Client: The target is single-stranded binding protein from the Pseudomonas syringae group.

Target sequence: MSLTKDQFIAGIAEAIDAPKNTTGKALDQLGQIVADQLGNGAEITLPGIGKLKVAERPARTGRHPSTGAAIEIAAKKVIKFVPAKRLNDAINNGAPQKKDFEVR

Starting minibinder: SNEEEEEEKFILELIIMAILYQEAVEKLVKNLPANILKAIKEDFKEYMKDKRKDLKKKGFPRALKFAEVFQKTMEKILDELIKKAQ

This is the structural model for those sequences.
């Protein structure tokens, strides 16, 4: 690879005379924009590679850091990368993989 | 106008996808065997073909141009990786 991601995106944006600050906003705010898109229920598809989506981590019991007492930790949303089947197969020499919804 | 503002949102989404995709190719894909890289390239082409059709139907010429340039540039990168893997 001869280009950084910043150079790659900037080159495309210049070629199309991109709208005001859109490229700069994307580079400066990438994490927040990704979180907003996924939080709105969208998935981000990376063709042939996989996708990003929101999943929910279940509630669990933890420990209070000051007292050691058991406490309930609420369920929360997390961002999950779901690899394409062909990538999982490639890194496992074709060993069987647990299906996910993307394979179907 | 509202149409121009809506198009800018699609351009932002395309920029985000492009950033993530280039990073994923660099970090996850670049050292894979040539047959896998070729399959990834075909999946990418099909996805971008459908995306370009949608943008053209919506009448979003700048977003369409971004998608076209992104696709062409990324296909060149994938072709170079395929050549190295062969």
């Amino acid at each position: 690879m001869s280009l950084t991601k910043d150079q790659f995106i900037a080159g495309i944006a210049e070629a199309i005379d991109a709208p005001k600050n859109t490229t700069g906003k994307a580079l400066d705010q990438l994490g927040q924009i990704v979180a907003d898109q996924l939080g709105n229920g969208a998935e981000i598809t990376l063709p042939g590679i996989g996708k990003l989506k929101v999943a929910e981590r279940p509630a669990r019991t933890g420990r209070h850091p000051s007292t050691g007492a058991a406490i309930e930790i609420a369920a929360k949303k997390v961002i999950k990368f779901v690899p394409a089947k062909r990538l999982n197969d490639a890194i496992n020499n074709g060993a069987p993989q647990k299906k996910d919804f993307e394979v179907r | 106008s509202n149409e121009e503002e809506e198009e800018e949102k699609f351009i932002l989404e395309l920029i985000i996808m492009a950033i993530l995709y280039q990073e994923a190719v660099e970090k996850l894909v670049k050292n894979l065997p040539a047959n896998i890289l070729k399959a990834i390239k075909e999946d990418f082409k099909e996805y971008m073909k459908d995306k370009r059709k949608d943008l053209k139907k919506k009448g979003f010429p700048r977003a369409l141009k971004f998608a076209e340039v992104f696709q062409k540039t990324m296909e060149k990168i994938l072709d170079e990786l395929i050549k190295k893997a062969q």

Consultant: Every structure and effect on binding here comes from computation, not experiment.

Client: Is the I16A design a stronger binder than the starting one?

Consultant: No, it is predicted to be equivalent. In the binder's first helix, Ile16 rests against target Ala26, Leu30 and Ile33. Alanine reaches only Ile33, while binder Glu13 picks up target Gln37. The larger side chain seems dispensable, but the starting design remains the current lead.

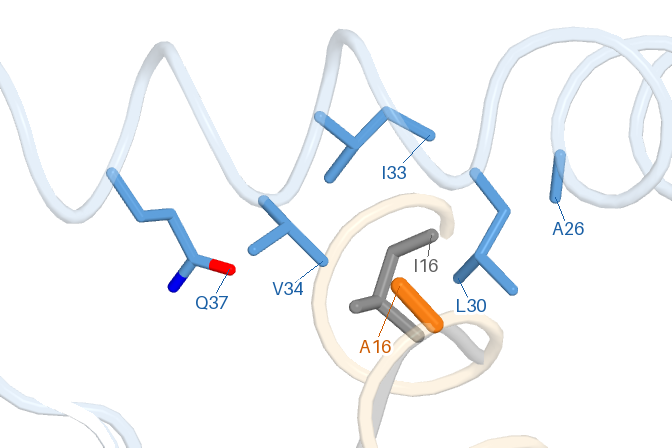
I16A beside target Ala26, Leu30 and Ile33, with the old side chain gray, the new one orange and target residues blue. Each close-up shows one of several predicted models, with close polar atoms joined by dashes; the text follows the consensus of the predictions, so the two can differ.

Client: Briefly: A18L with Q22D, and binding?

Consultant: They impair it, by prediction. Binder Leu18 reaches target Leu3 and Phe8. Asp22 hydrogen-bonds to the Leu3 backbone but gives up glutamine's packing on target Lys5 and Phe8. Binder Ile19, Phe66 and Phe70 also lose nonpolar contacts, which may outweigh the gains.

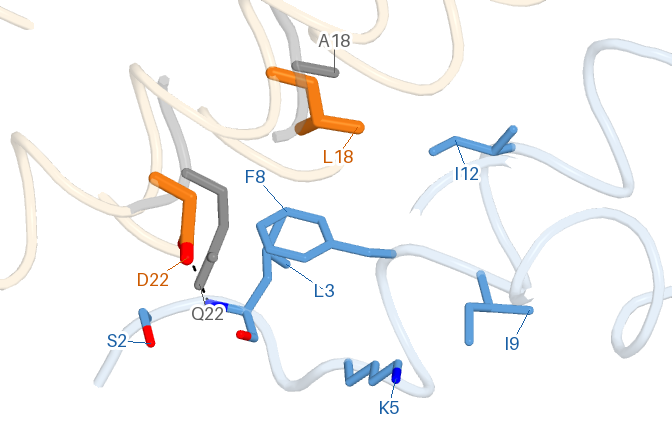
A18L and Q22D near target Ser2, Leu3, Lys5 and Phe8.

Client: How does D43L with F70L compare with the current lead in affinity?

Consultant: It is predicted to fall far short. Asp43, in the binder's second helix, forms a salt bridge with target Arg86, and Phe70, in the third, covers target Phe8 and Ile12. Leucine supplies neither the charge nor the ring. Either loss could matter, but the design cannot be placed reliably on the target.

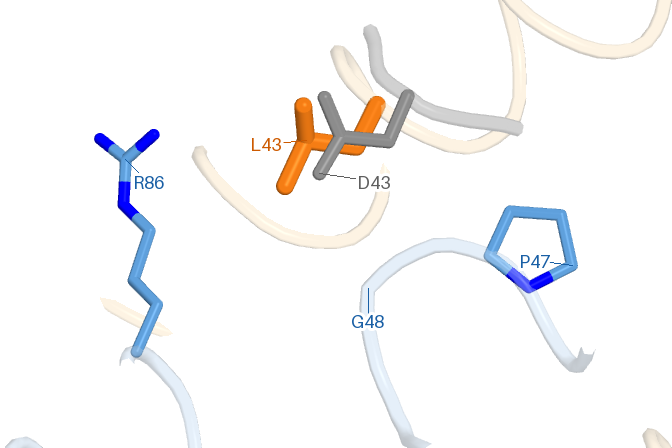
D43L with target Pro47, Gly48 and Arg86.

Client: If we make L12M and Y21G, do we lose affinity?

Consultant: Yes, computed affinity falls steeply. Binder Leu12 touches target Ile33, while Tyr21 nestles against target Leu46, Pro47 and Ile49 and hydrogen-bonds to the Pro47 backbone. Glycine removes that ring and tends to weaken helices, making it the likelier cause, though the edits come together and the new contacts are uncertain.

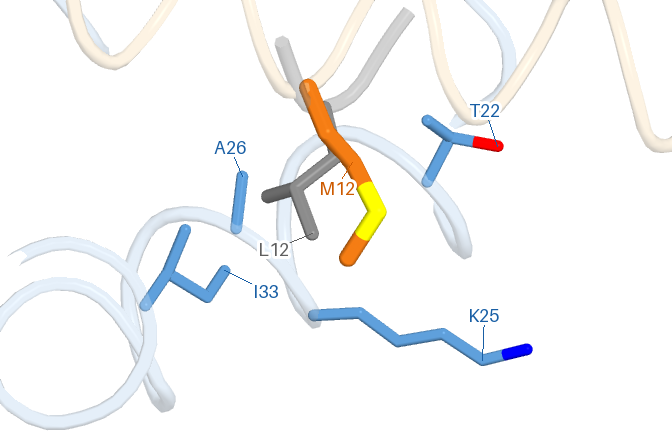
L12M near target Lys25, Ala26 and Ile33.

Client: Assuming Y21M with R62I were built, would it beat the current lead at binding?

Consultant: Probably not; it is expected to fall short. Binder Arg62 only grazes the target, so suspicion falls on Met21, which is nonpolar but lacks tyrosine's ring and hydroxyl. There is no dependable bound structure to confirm that.

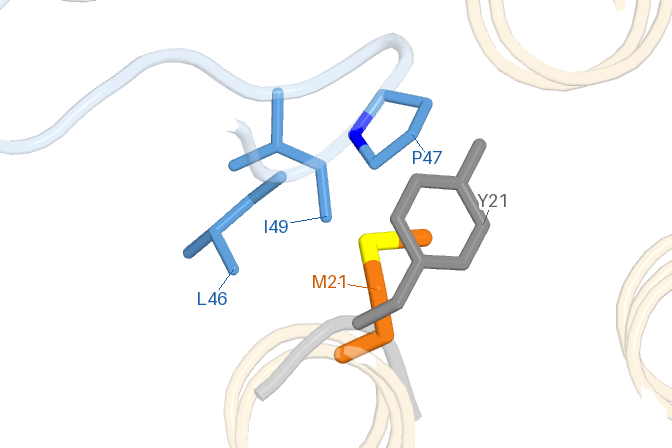
Y21M with target Leu46, Pro47 and Ile49.

Client: Is the design with Y47G and F70R a stronger binder than the current lead?

Consultant: No, it is modelled as much weaker. Binder Tyr47 lies against target Thr45 and Pro47. Glycine strips away that side chain, and Arg70 puts a charge where the binder met nonpolar residues. Both are plausible causes, but how this design would sit is unresolved.

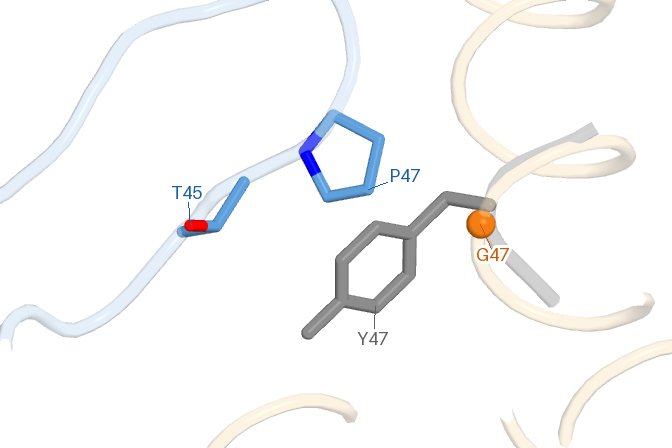
Y47G, laid onto the earlier design's pose, beside target Thr45 and Pro47.

Client: Briefly: what do Q22Y and E26D do to binding?

Consultant: They are predicted to improve it. Binder Tyr22 keeps glutamine's contacts with target Lys5 and Phe8, adds Met1, Leu3 and Thr4, and hydrogen-bonds to the backbone of Leu3 and Lys5. Binder position 26, previously unengaged, meets target Met1, and binder Glu23 gains a salt bridge with Lys5. Tyrosine's broad ring may explain much, though it is not tested alone. This becomes the current lead.

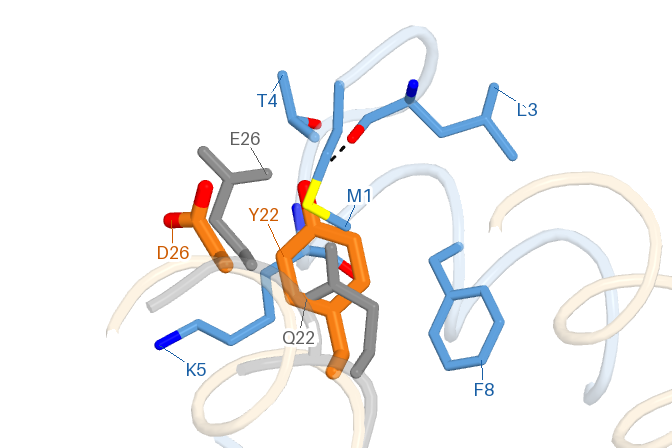
Q22Y and E26D with target Met1, Leu3, Thr4, Lys5 and Phe8.

Client: I would like to know how I16A with E23L compares in affinity.

Consultant: It falls short of the current lead in the predictions. Binder Leu23 loses the salt bridge to target Lys5 and finds no lasting partner, Ala16 lets go of target Leu30, and Tyr22 loses some packing. Since I16A alone is neutral in the starting design, the lost glutamate is the likelier cause.

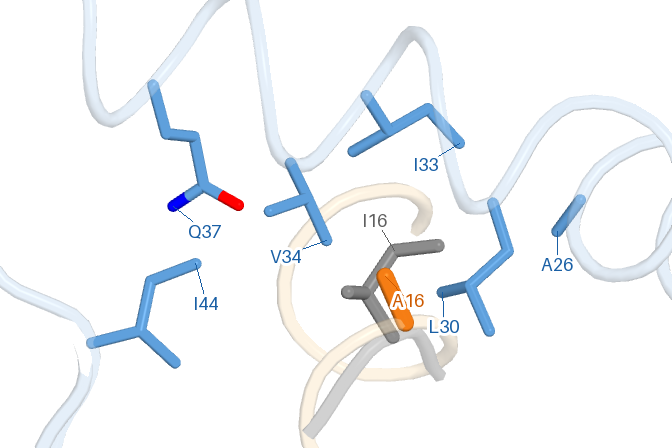
I16A near target Leu30, Ile33 and Gln37.

Client: If we make E23I and A39G, does affinity drop?

Consultant: Yes, predicted affinity drops sharply. Binder Ile23 also forfeits the salt bridge and merely brushes target Leu30. Gly39 nearly loses alanine's contact with target Arg86 and may loosen the second helix. Their shares of the damage cannot be separated.

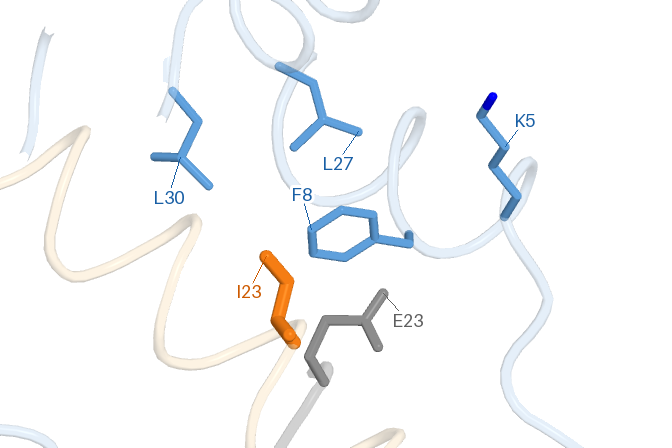
E23I with target Lys5, Phe8, Leu27 and Leu30.

Client: If built, would I16A with V69S beat the current lead at binding?

Consultant: Most likely, yes, as modelled. In the binder's third helix, Ser69 trades valine's packing on target Ile12 and Ala15 for a hydrogen bond to Asp17. Binder Ala16 keeps target Ile33 but releases Leu30. The binder shifts position, bringing its Leu12 onto target Lys25 and Ala26. Perhaps serine favors the new placement and alanine makes room for it. Both edits join the current lead.

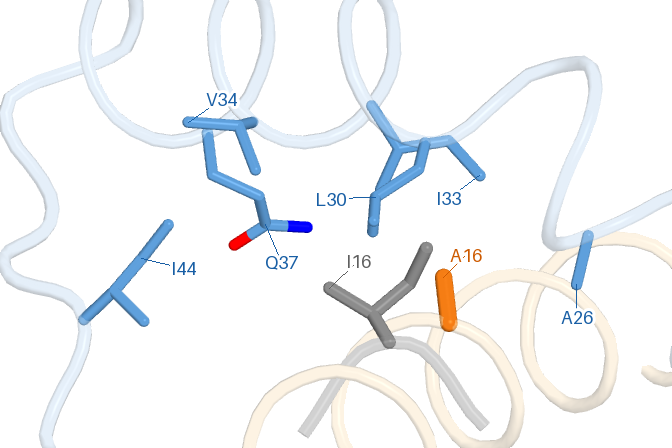
I16A beside target Ala26, Leu30 and Ile33.

Client: Does L12I give a stronger binder than the current lead?

Consultant: No, computed binding is equivalent. Both side chains lie against target Lys25 and Ala26, so either nonpolar shape seems to serve, despite some packing lost elsewhere.

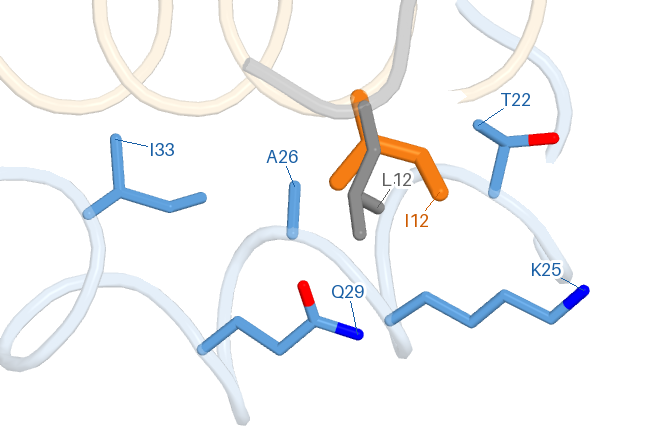
L12I with target Lys25 and Ala26.

Client: In brief: Y21V and binding?

Consultant: It severely impairs predicted binding. Valine retains target Leu46 but loses Pro47, Ile49 and the backbone hydrogen bond. This lone edit shows that binder Tyr21 matters, probably because its reach and hydroxyl suit that target loop.

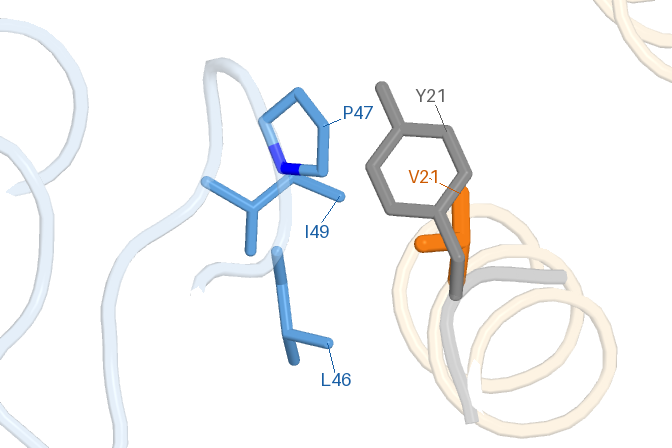
Y21V beside target Leu46, Pro47 and Ile49.

Client: How does I36V with K51E compare with the current lead?

Consultant: It matches it closely in modelled affinity. In the binder's second helix, Val36 touches target Ala90 just as isoleucine does, and position 51 has no persistent target contact with either charge. Neither edit is kept.

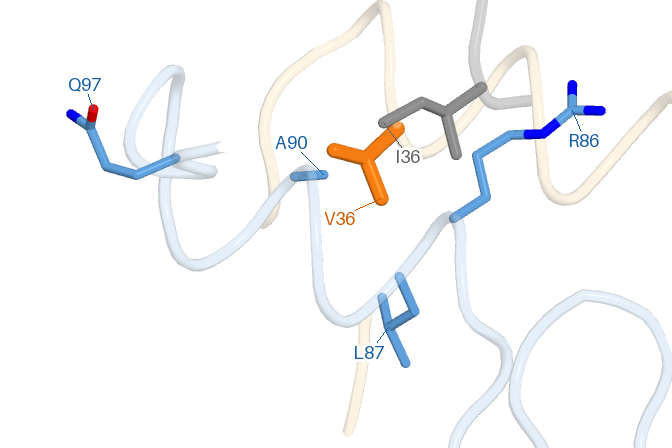
I36V near target Arg86, Leu87 and Ala90.

Client: If we make A16I and I36V, do we lose affinity?

Consultant: Yes, a large fall is predicted. Binder Ile16 regains target Leu30, but binder Leu12 leaves target Lys25 and Ala26, and Glu13 leaves target Ile33. I36V is tolerated in the previous design, which points to A16I. Isoleucine does as well as alanine at the start, so its bulk may conflict specifically with the shifted placement.

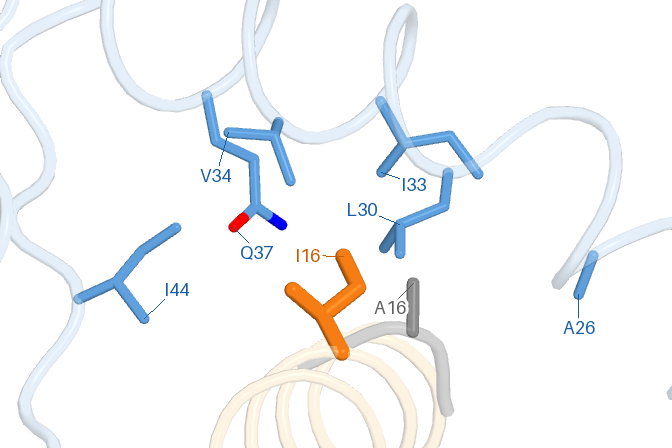
A16I with target Ala26, Leu30 and Ile33.

Client: Assuming E13S were built, would it beat the current lead?

Consultant: Probably not; they are expected to be even. Binder position 13 exchanges packing on target Ile33 for a hydrogen bond to Gln37, apparently a fair trade. Glutamate stays.

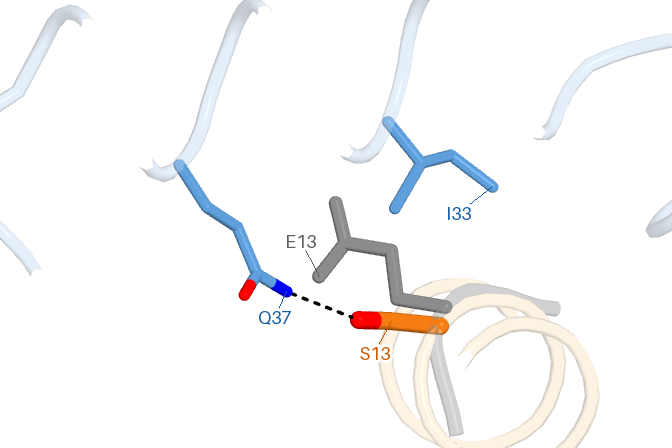
E13S with target Ile33 and Gln37.

Client: Is the T73K design a stronger binder than the current lead?

Consultant: Yes, it is predicted to be stronger. Thr73, in the binder's third helix, hardly reaches the target. Lysine forms a salt bridge with target Glu14, hydrogen-bonds to its backbone and rests against Asp17. Its length and positive charge appear to suit this acidic patch, and the edit is kept.

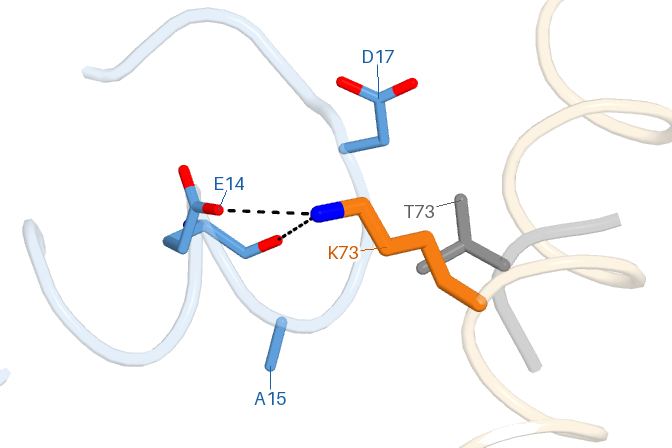
T73K with target Glu14, Ala15 and Asp17.

Client: Which design is best overall?

Consultant: That one, carrying I16A, Q22Y, E26D, V69S and T73K. Its predicted binding is far better than the starting design's, and its interface is modelled with confidence.

Its sequence: SNEEEEEEKFILELIAMAILYYEAVDKLVKNLPANILKAIKEDFKEYMKDKRKDLKKKGFPRALKFAESFQKKMEKILDELIKKAQ

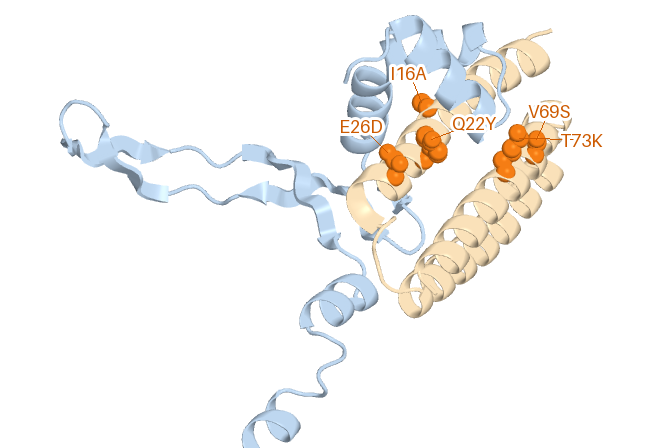
The final complex, with the target pale blue, the binder pale orange and side chains that differ from the start as orange spheres.

Client: What does this target want from a binder?

Consultant: The predictions favor aromatic and nonpolar packing supported by well-placed polar groups. The clearest cases are binder Tyr21, against the target's Pro47 loop, and Lys73, beside target Glu14 and Asp17.

Paired edits support a small Ala16 with a hydrogen-bonding Ser69, and a large Tyr22. In the final placement, that tyrosine lies on target Ile12, Ala15 and Ile16, binder Glu23 meets target Phe8, and binder Asp26 has no clear role. With less certainty about each, the predictions also favor keeping binder Ala39 and acidic Asp43 at target Arg86, the Tyr47 ring at target Thr45 and Pro47, and the Phe70 ring at target Ile16.

Binder positions 12, 13, 36 and 51 tolerate the edits tried. The predictions argue against replacing Tyr21 or restoring bulk at 16 once Ser69 is present and, more tentatively, against nonpolar residues at 23 or glycine along the contacting helices.